# Designing a nanobody against a Spirochaetota nucleotidyl transferase domain

The target is a polymerase nucleotidyl transferase domain-containing protein from Spirochaetota.

Target sequence: MDPAVSYFSTLLRKKLSSNLKEVMLFGSRAREDHHEGSDYDFLIILDRKNKDIIKLIREIEIDFLNKYDTVSASIIYDESEWEKRKTFPIGINILREGKKI

Starting nanobody, numbered sequentially rather than by an antibody scheme: EVQLVESGGGVVQPGGSLRLSCAASGSNFIIYLAAWYRQAPGKQRELVALIDSDGYIFSADSVKGRFTISRVNAKDTVYLQMNSLRPEDTALYYCYMLVEYGGLFPGYWGQGTLVTVSS

In silico complex, binder last:
């Protein structure tokens, strides 16, 4: 597994614990058609979504940028939001190409 | 295709103010998240401020209380109001947007606008 992906996943699980329901890598890095400078695209599914939890995730993204000099940009849904989105083209694409991490 | 164009950079004295703009052009897209990054010569790129579709606003500690990110959805434009500028704010400032477009979430970068703070 890409060390950057492993780092992000590990830190996310540590900070969010049971509130983290799923994290997936998607986009060019999941398809493996990326270039060296490509962003990392993550989908984060939470049990509860609130301002404090979003803050923690954005702080993890800042740490990621500082460590790997590459932007990570996360889409953050709670389970209700994800259930709605996963039947739309966006969700279908993520489910097709995404990798659970 | 979405294109981002930054403007509003320039030379300003310490303590001065600037307002950066980032205009997104294209059709059939929705801005999910917008952010300003900066990179000074010889330094690593850093996040300055971020605004997302959930209403969360982040500002880096180095700019808290001085810089304010905002967005005007009707114009697909994001702003960075920069007050109390310091020489260490000198950098090339880049706009970033994560958008919902064509069943995907592509990220787009502007070309950058230069801010120079010198006495």
């Amino acid at each position: 597994m890409d060390p950057a992906v492993s780092y992000f996943s590990t830190l996310l699980r540590k900070k969010l614990s049971s509130n983290l329901k799923e994290v997936m890598l998607f986009g060019s890095r999941a398809r493996e058609d990326h270039h060296e400078g490509s962003d990392y695209d993550f989908l984060i599914i939470l049990d509860r979504k609130n301002k404090d939890i979003i803050k923690l995730i954005r702080e993890i993204e800042i740490d990621f940028l500082n460590k790997y000099d590459t932007v990570s940009a996360s889409i953050i849904y709670d389970e209700s939001e994800w259930e709605k989105r996963k039947t739309f083209p966006i969700g279908i694409n993520i489910l097709r190409e995404g990798k659970k991490i | 295709e979405v294109q981002l164009v930054e403007s509003g950079g320039g030379v300003v004295q310490p303590g001065g103010s600037l307002r950066l703009s980032c205009a997104a052009s294209g059709s059939n897209f929705i801005i999910y998240l917008a952010a300003w990054y900066r990179q000074a010569p010889g330094k690593q790129r850093e996040l300055v401020a971020l605004i997302d579709s959930d209403g969360y606003i982040f500002s880096a500690d180095s700019v808290k209380g001085r810089f304010t990110i905002s967005r005007v959805n009707a114009k697909d434009t994001v702003y960075l109001q920069m007050n109390s500028l310091r020489p260490e704010d000198t950098a090339l400032y880049y706009c970033y947007m994560l958008v919902e477009y064509g069943g995907l979430f592509p990220g787009y970068w502007g070309q950058g606008t230069l801010v120079t703070v010198s006495s």

All structures and binding outcomes here are computational estimates, and none has been measured.

1. What do the replacements L50F, D52A and Y56I do to the starting nanobody, our initial template? In its CDR2 loop, L50 rests on target R58, D52 forms a salt bridge with that arginine, and Y56 covers target I54, K55 and R58. The variant ranks far worse and cannot be placed reliably on the target. Losing the salt bridge may contribute, but the three changes cannot be separated.

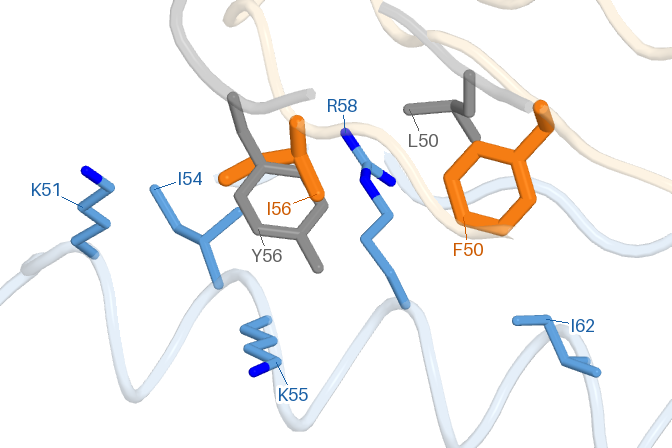
Y56I and L50F near target K51, I54, K55, R58 and I62, with old side chains gray, new ones orange and target residues blue. These views use one predicted model apiece and draw its polar contacts as dashes; the discussion ignores those that don't recur across predictions.

2. How does the binder fare with F58W and Y96M? F58 lies against target I62, and Y96, in CDR3, against target A73. The predicted effect is strongly negative. W58 still meets I62, but M96 leaves A73 and only grazes target V71. A flexible methionine may cover this patch less well than a ring, though the larger tryptophan could also be responsible.

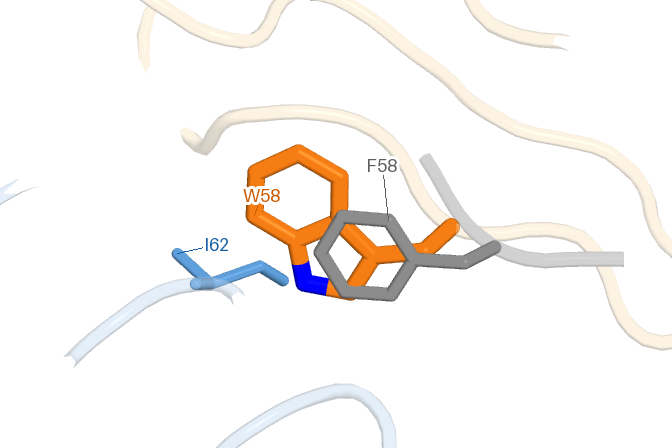
F58W beside target I62.

3. What follows from L104V and F105Y in CDR3? L104 touches target N93, while F105 sits among the hydrophobic target residues F26, I75 and I90. The pair is inferior by the score. V104 has no lasting contact, Y105 keeps F26 and I90 but loses I75, and binder K64 comes near the similarly charged target K55. Reduced packing is a plausible cause, and a hydroxyl may suit this oily site poorly.

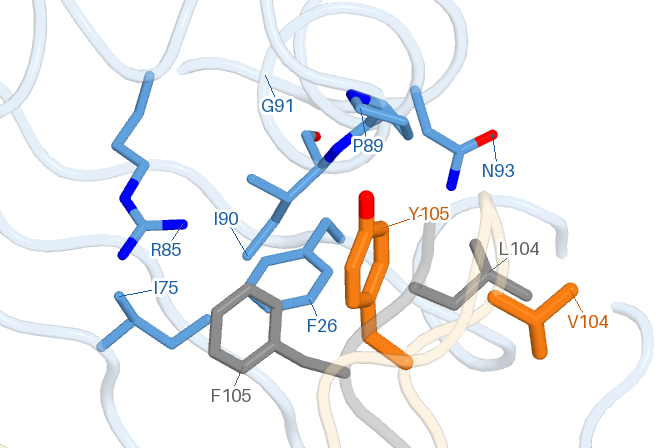
F105Y and L104V among target F26, I75, I90 and N93.

4. What happens with the hydrophobic replacements L33F, D52F and D54I? L33, in CDR1, brushes target R58, and D52 pairs with it. Binder D54 bridges to target K49, touches target I54 and lies near the acidic target E81. The set is predicted to be very harmful, and no dependable pose emerges. Removing both aspartates probably leaves the target's basic residues without partners, although added bulk may matter too.

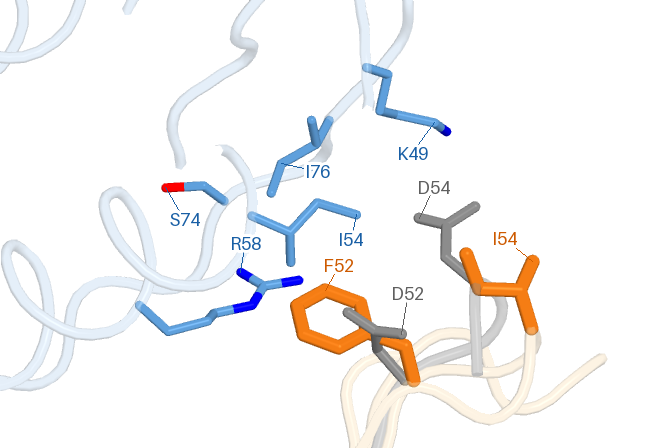
D52F and D54I laid onto the template's pose, near target K49, I54 and R58.

5. Where do L33I and G107N leave the design? L33 makes only glancing contact with target R58, and G107, in CDR3, has no regular partner. This variant outperforms the template in silico and takes its place. I33 lightly touches target A73 and S74, while N107 lies against target D39 and hydrogen-bonds to target D41. Binder E100 and F105 gain packing on target P89. In exchange, E100 loses its salt bridge to target R85, Y32 its hydrogen bond to the target backbone, and L104 its packing on target N93. The new polar contact may explain the gain, but neither replacement is tested alone.

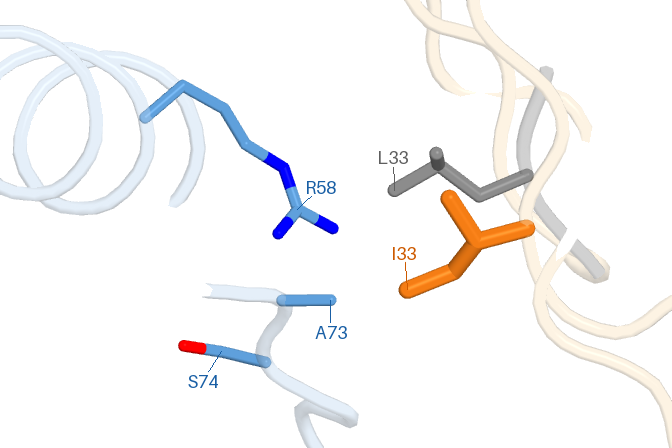
L33I near target R58, A73 and S74.

6. How does the new template respond to F58L, Y96W and F105Y? Here F58 spans target K55, R58, E59 and I62, Y96 meets target A73, and F105 contacts target F26, P89, I90 and N93. The result is far inferior by the score. L58 retains only R58. W96 adds target V71 and hydrogen-bonds to target D39, while binder W109 loses its own bond to D39. Y105 trades P89 and N93 for target I94. Lost coverage of the target helix at binder position 58 is one likely cost.

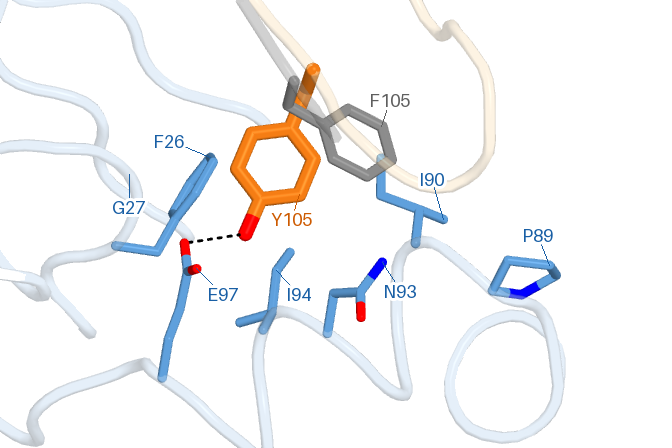
F105Y among target F26, P89, I90, N93 and I94.

7. What comes of pairing Y56F with N107Y? Y56 rests on target K51 and I54, and N107 engages target D39 and D41. The pair underperforms by a wide margin in silico. F56 keeps only I54. Y107 packs against D39 and bonds to its backbone, but the D41 bond disappears, as does the packing of binder E100 and F105 on target P89. A large ring at 107 may displace CDR3.

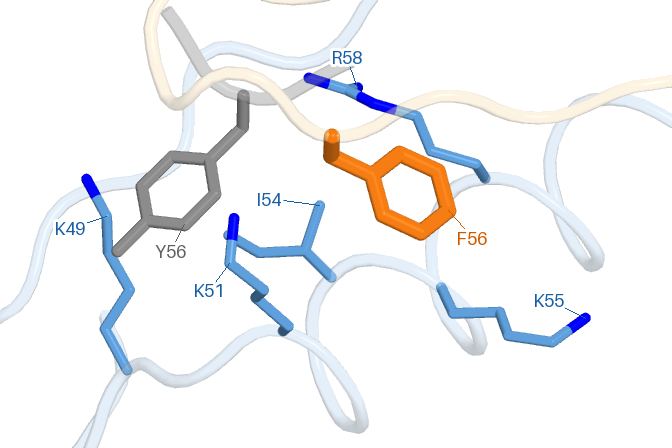
Y56F near target K51, I54, K55 and R58.

8. Do D54G and Y56D change the ranking? D54 pairs with target K49 while sitting near the like-charged target E81, and Y56 leans on target K51 and I54. Together they are predicted to be harmless, ranking about level, and the template stays. G54 makes no sustained contact, and D56 touches target I54. Losing an attraction and a repulsion together may roughly balance out, and the ring at 56 appears dispensable in this setting.

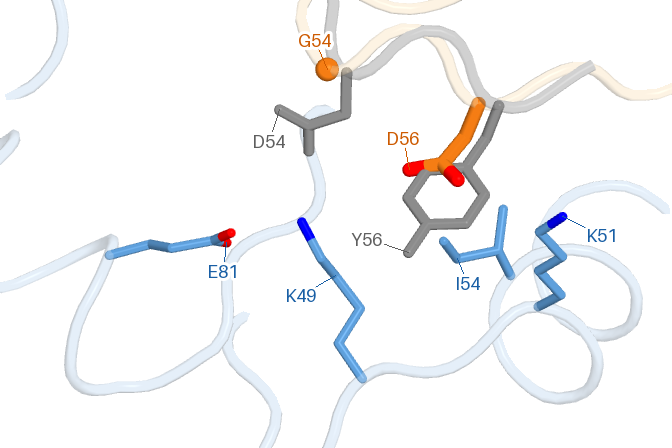
Y56D and D54G near target K49, K51, I54 and E81.

9. What if Y56D comes with D52E and E100N instead? D52 pairs with target R58, Y56 contacts target K51 and I54, and E100 rests on target P89. This combination ranks far worse. E52 preserves the R58 bridge and D56 forms one with K51, but binder D54 loses its bridge to target K49. N100 falls out of contact, although other CDR3 residues gain some. The new charge pair apparently cannot make up for disturbances in the two loops.

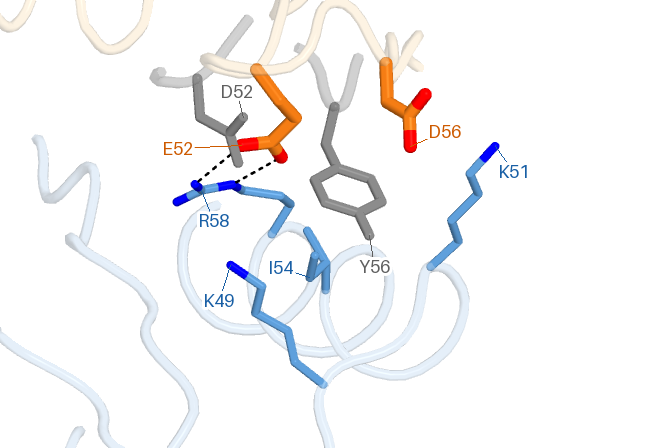
Y56D and D52E near target K49, K51, I54 and R58.

10. How do F58V and N107Y compare with the template? F58 covers target K55, R58, E59 and I62, while N107 touches target D39 and bonds to D41. The predicted effect is large and negative. V58 reaches only R58, and Y107 again exchanges the D41 bond for one to the D39 backbone. Binder E100 and F105 lose their packing on target P89, as in round 7. Valine may be too small for its site, and tyrosine too large.

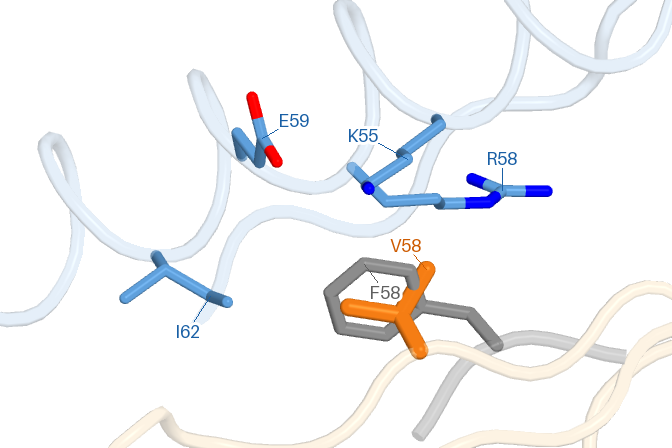
F58V beside target K55, R58, E59 and I62.

11. What is the effect of L50Y with G103S? L50 lies against target R58, and the backbone of G103 hydrogen-bonds to target N93. The variant underperforms in silico. Y50 keeps the R58 packing and adds a hydrogen bond, but S103 merely skims target N93 and R96, and binder L98 loses its packing on target I75. These CDR3 losses may outweigh the extra bond.

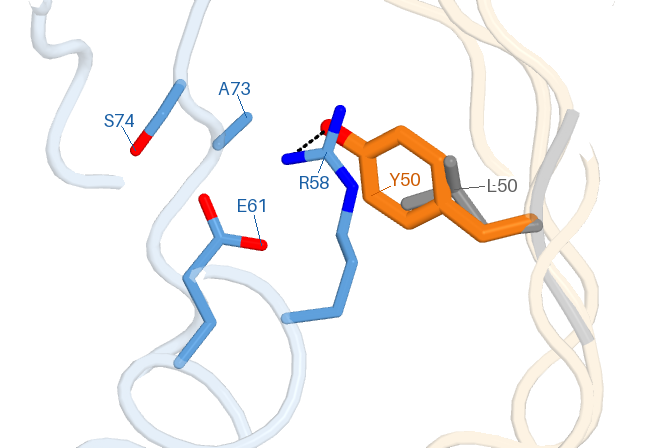
L50Y near target R58, E61, A73 and S74.

12. How do D54G, Y56D and E100N behave together? In the template, D54 bridges to target K49 near E81, Y56 contacts target K51 and I54, and E100 meets target P89. The trio ranks worse. G54 loses contact, D56 keeps target I54, and N100 scarcely reaches P89. Only E100N distinguishes this variant from round 8, so it accounts for the decline in this background, probably through poorer packing on the proline.

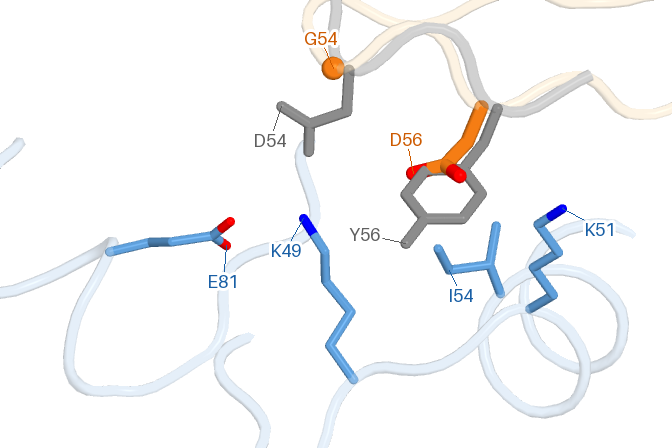
Y56D and D54G beside target K49, K51, I54 and E81.

13. And what of Y56D and E100N with D54 left in place? Again, Y56 starts against target K51 and I54, and E100 against target P89. The pair is predicted to be highly harmful. D56 bridges to K51, N100 has no stable partner, and binder D52 loses its bridge to target R58. The drop is larger than in round 12, which differs only by D54G. Aspartates at 52, 54 and 56 may crowd too much negative charge into one loop.

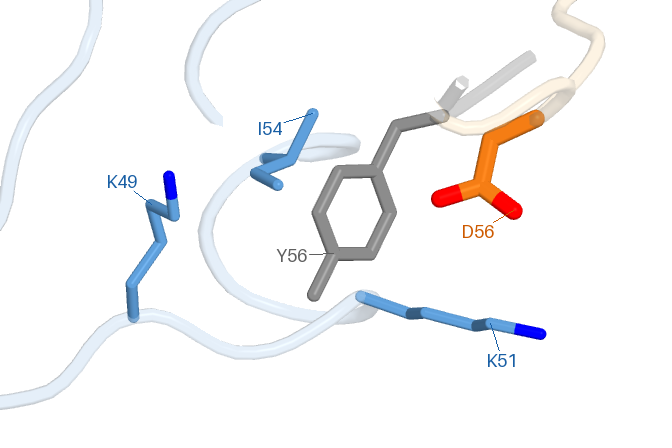
Y56D near target K49, K51 and I54.

14. What do F58D and N107L bring? F58 lies across target K55, R58, E59 and I62, and N107 engages target D39 and D41. The variant is greatly inferior by the score. Its placement is too uncertain for contacts to explain the result. On chemical grounds, aspartate gives up a broad packing surface, and leucine's side chain cannot hydrogen-bond to the target's aspartates.

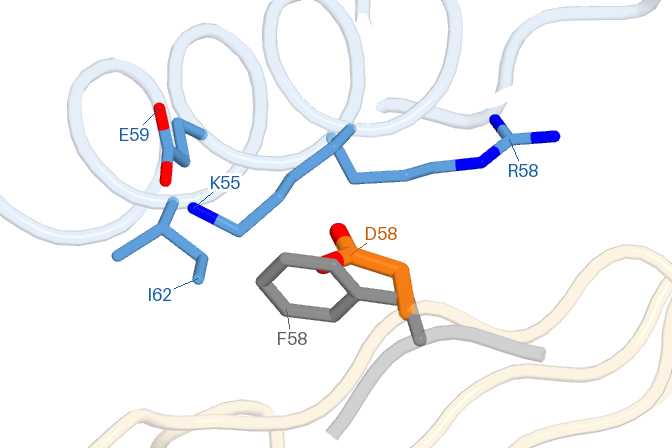
F58D laid onto the template's pose, beside target K55, R58, E59 and I62.

15. Where does a variant with Y56Q, G103T and N107S land? Y56 contacts target K51 and I54, the G103 backbone bonds to target N93, and N107 meets target D39 and D41. It ranks about the same, so the template is kept. Q56 retains both partners, the T103 backbone bonds to target N93 and R96, and S107 hydrogen-bonds to D39. Each new residue seems to do roughly the job of the old one.

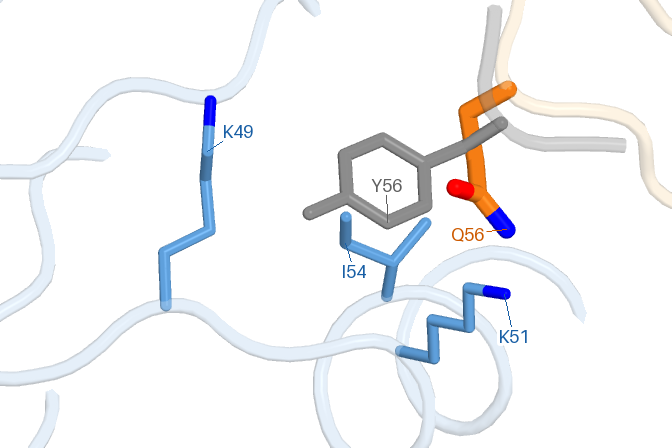
Y56Q near target K49, K51 and I54.

16. What results from F58V, G103L and L104G? F58 spans the target helix from K55 to I62, G103 bonds through its backbone to target N93, and L104 just brushes N93. The predicted effect is negative. V58 holds only target R58, L103 rests on target P89 without the N93 bond, and G104 grazes target I90. Binder Y32 and E100 regain their starting polar contacts, while E100 and F105 lose packing on P89. Reduced helix coverage again seems a likely cost, alongside the altered CDR3 contacts.

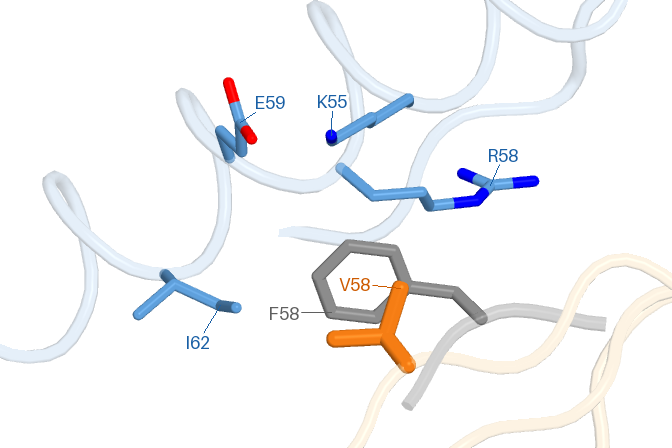
F58V near target K55, R58, E59 and I62.

17. How does CDR3 respond to E100L, Y101S and P106G? E100 rests on target P89, while Y101 and P106 have no consistent target contact. The variant is superior by the score and becomes the template. L100 packs against target P89 and N93, and S101 and G106 remain without steady partners. Elsewhere, binder I33 settles on target S74, D54 adds a salt bridge to target R85, and Y56 bonds to the backbone of target K51. Binder F58 loses target E59, and F105 loses P89. Leucine may suit the proline's nonpolar ring, but the other two replacements could contribute by reshaping the loop.

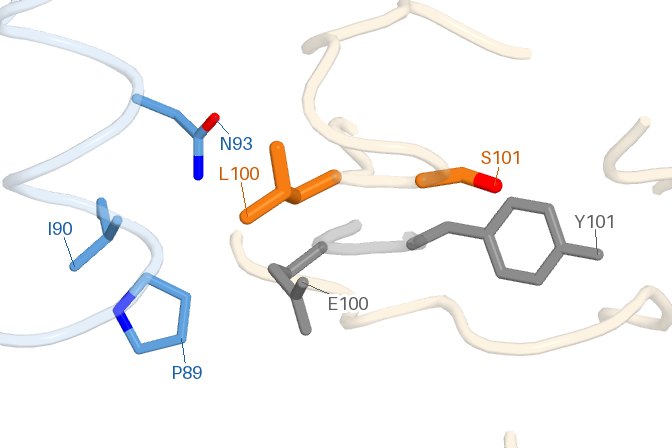
E100L and Y101S near target P89, I90 and N93.

The best design comes from round 17 and carries L33I, E100L, Y101S, P106G and G107N. It ranks far better than the starting nanobody, and its interface is predicted with confidence.

Final sequence: EVQLVESGGGVVQPGGSLRLSCAASGSNFIIYIAAWYRQAPGKQRELVALIDSDGYIFSADSVKGRFTISRVNAKDTVYLQMNSLRPEDTALYYCYMLVLSGGLFGNYWGQGTLVTVSS

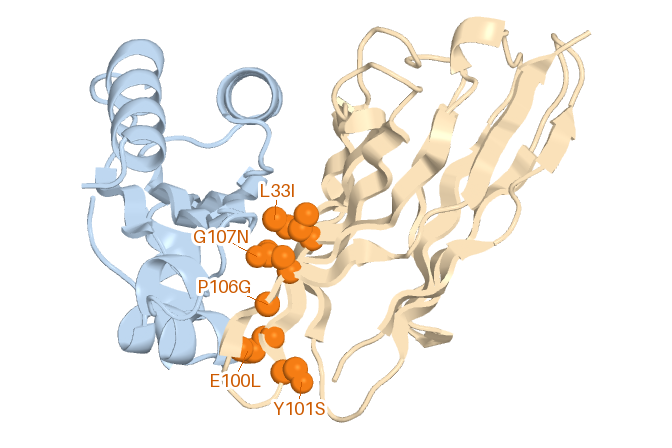
The final complex, with the target pale blue, the binder pale orange and side chains that differ from the start as orange spheres.

The predictions favor a binder that combines broad hydrophobic packing with a few well-placed polar groups. In CDR2, that means phenylalanine at 58 along the target helix bearing K55, R58 and I62, with leucine at 50 and aspartate at 52 against target R58. Binder Y32, I33, Y96 and L98 cover the target stretch from V71 to I75, and framework residues Y37, L47 and W109 extend the packing. In CDR3, the favored pattern is phenylalanine at 105 against target F26 and I90, a side chain such as leucine at 100 that reaches target P89, and a compact hydrogen-bond donor at 107, asparagine or perhaps serine, facing target D39 and D41. Binder positions 54, 56 and 103 allow some variation, depending on the accompanying changes.

The predictions disfavor designs with small residues at 58, bulky ones at 107, tyrosine at 105, asparagine at 100, no acid at 52, or acids at 52, 54 and 56 all at once. Because every round changes several residues, most of these preferences are inferences from combinations.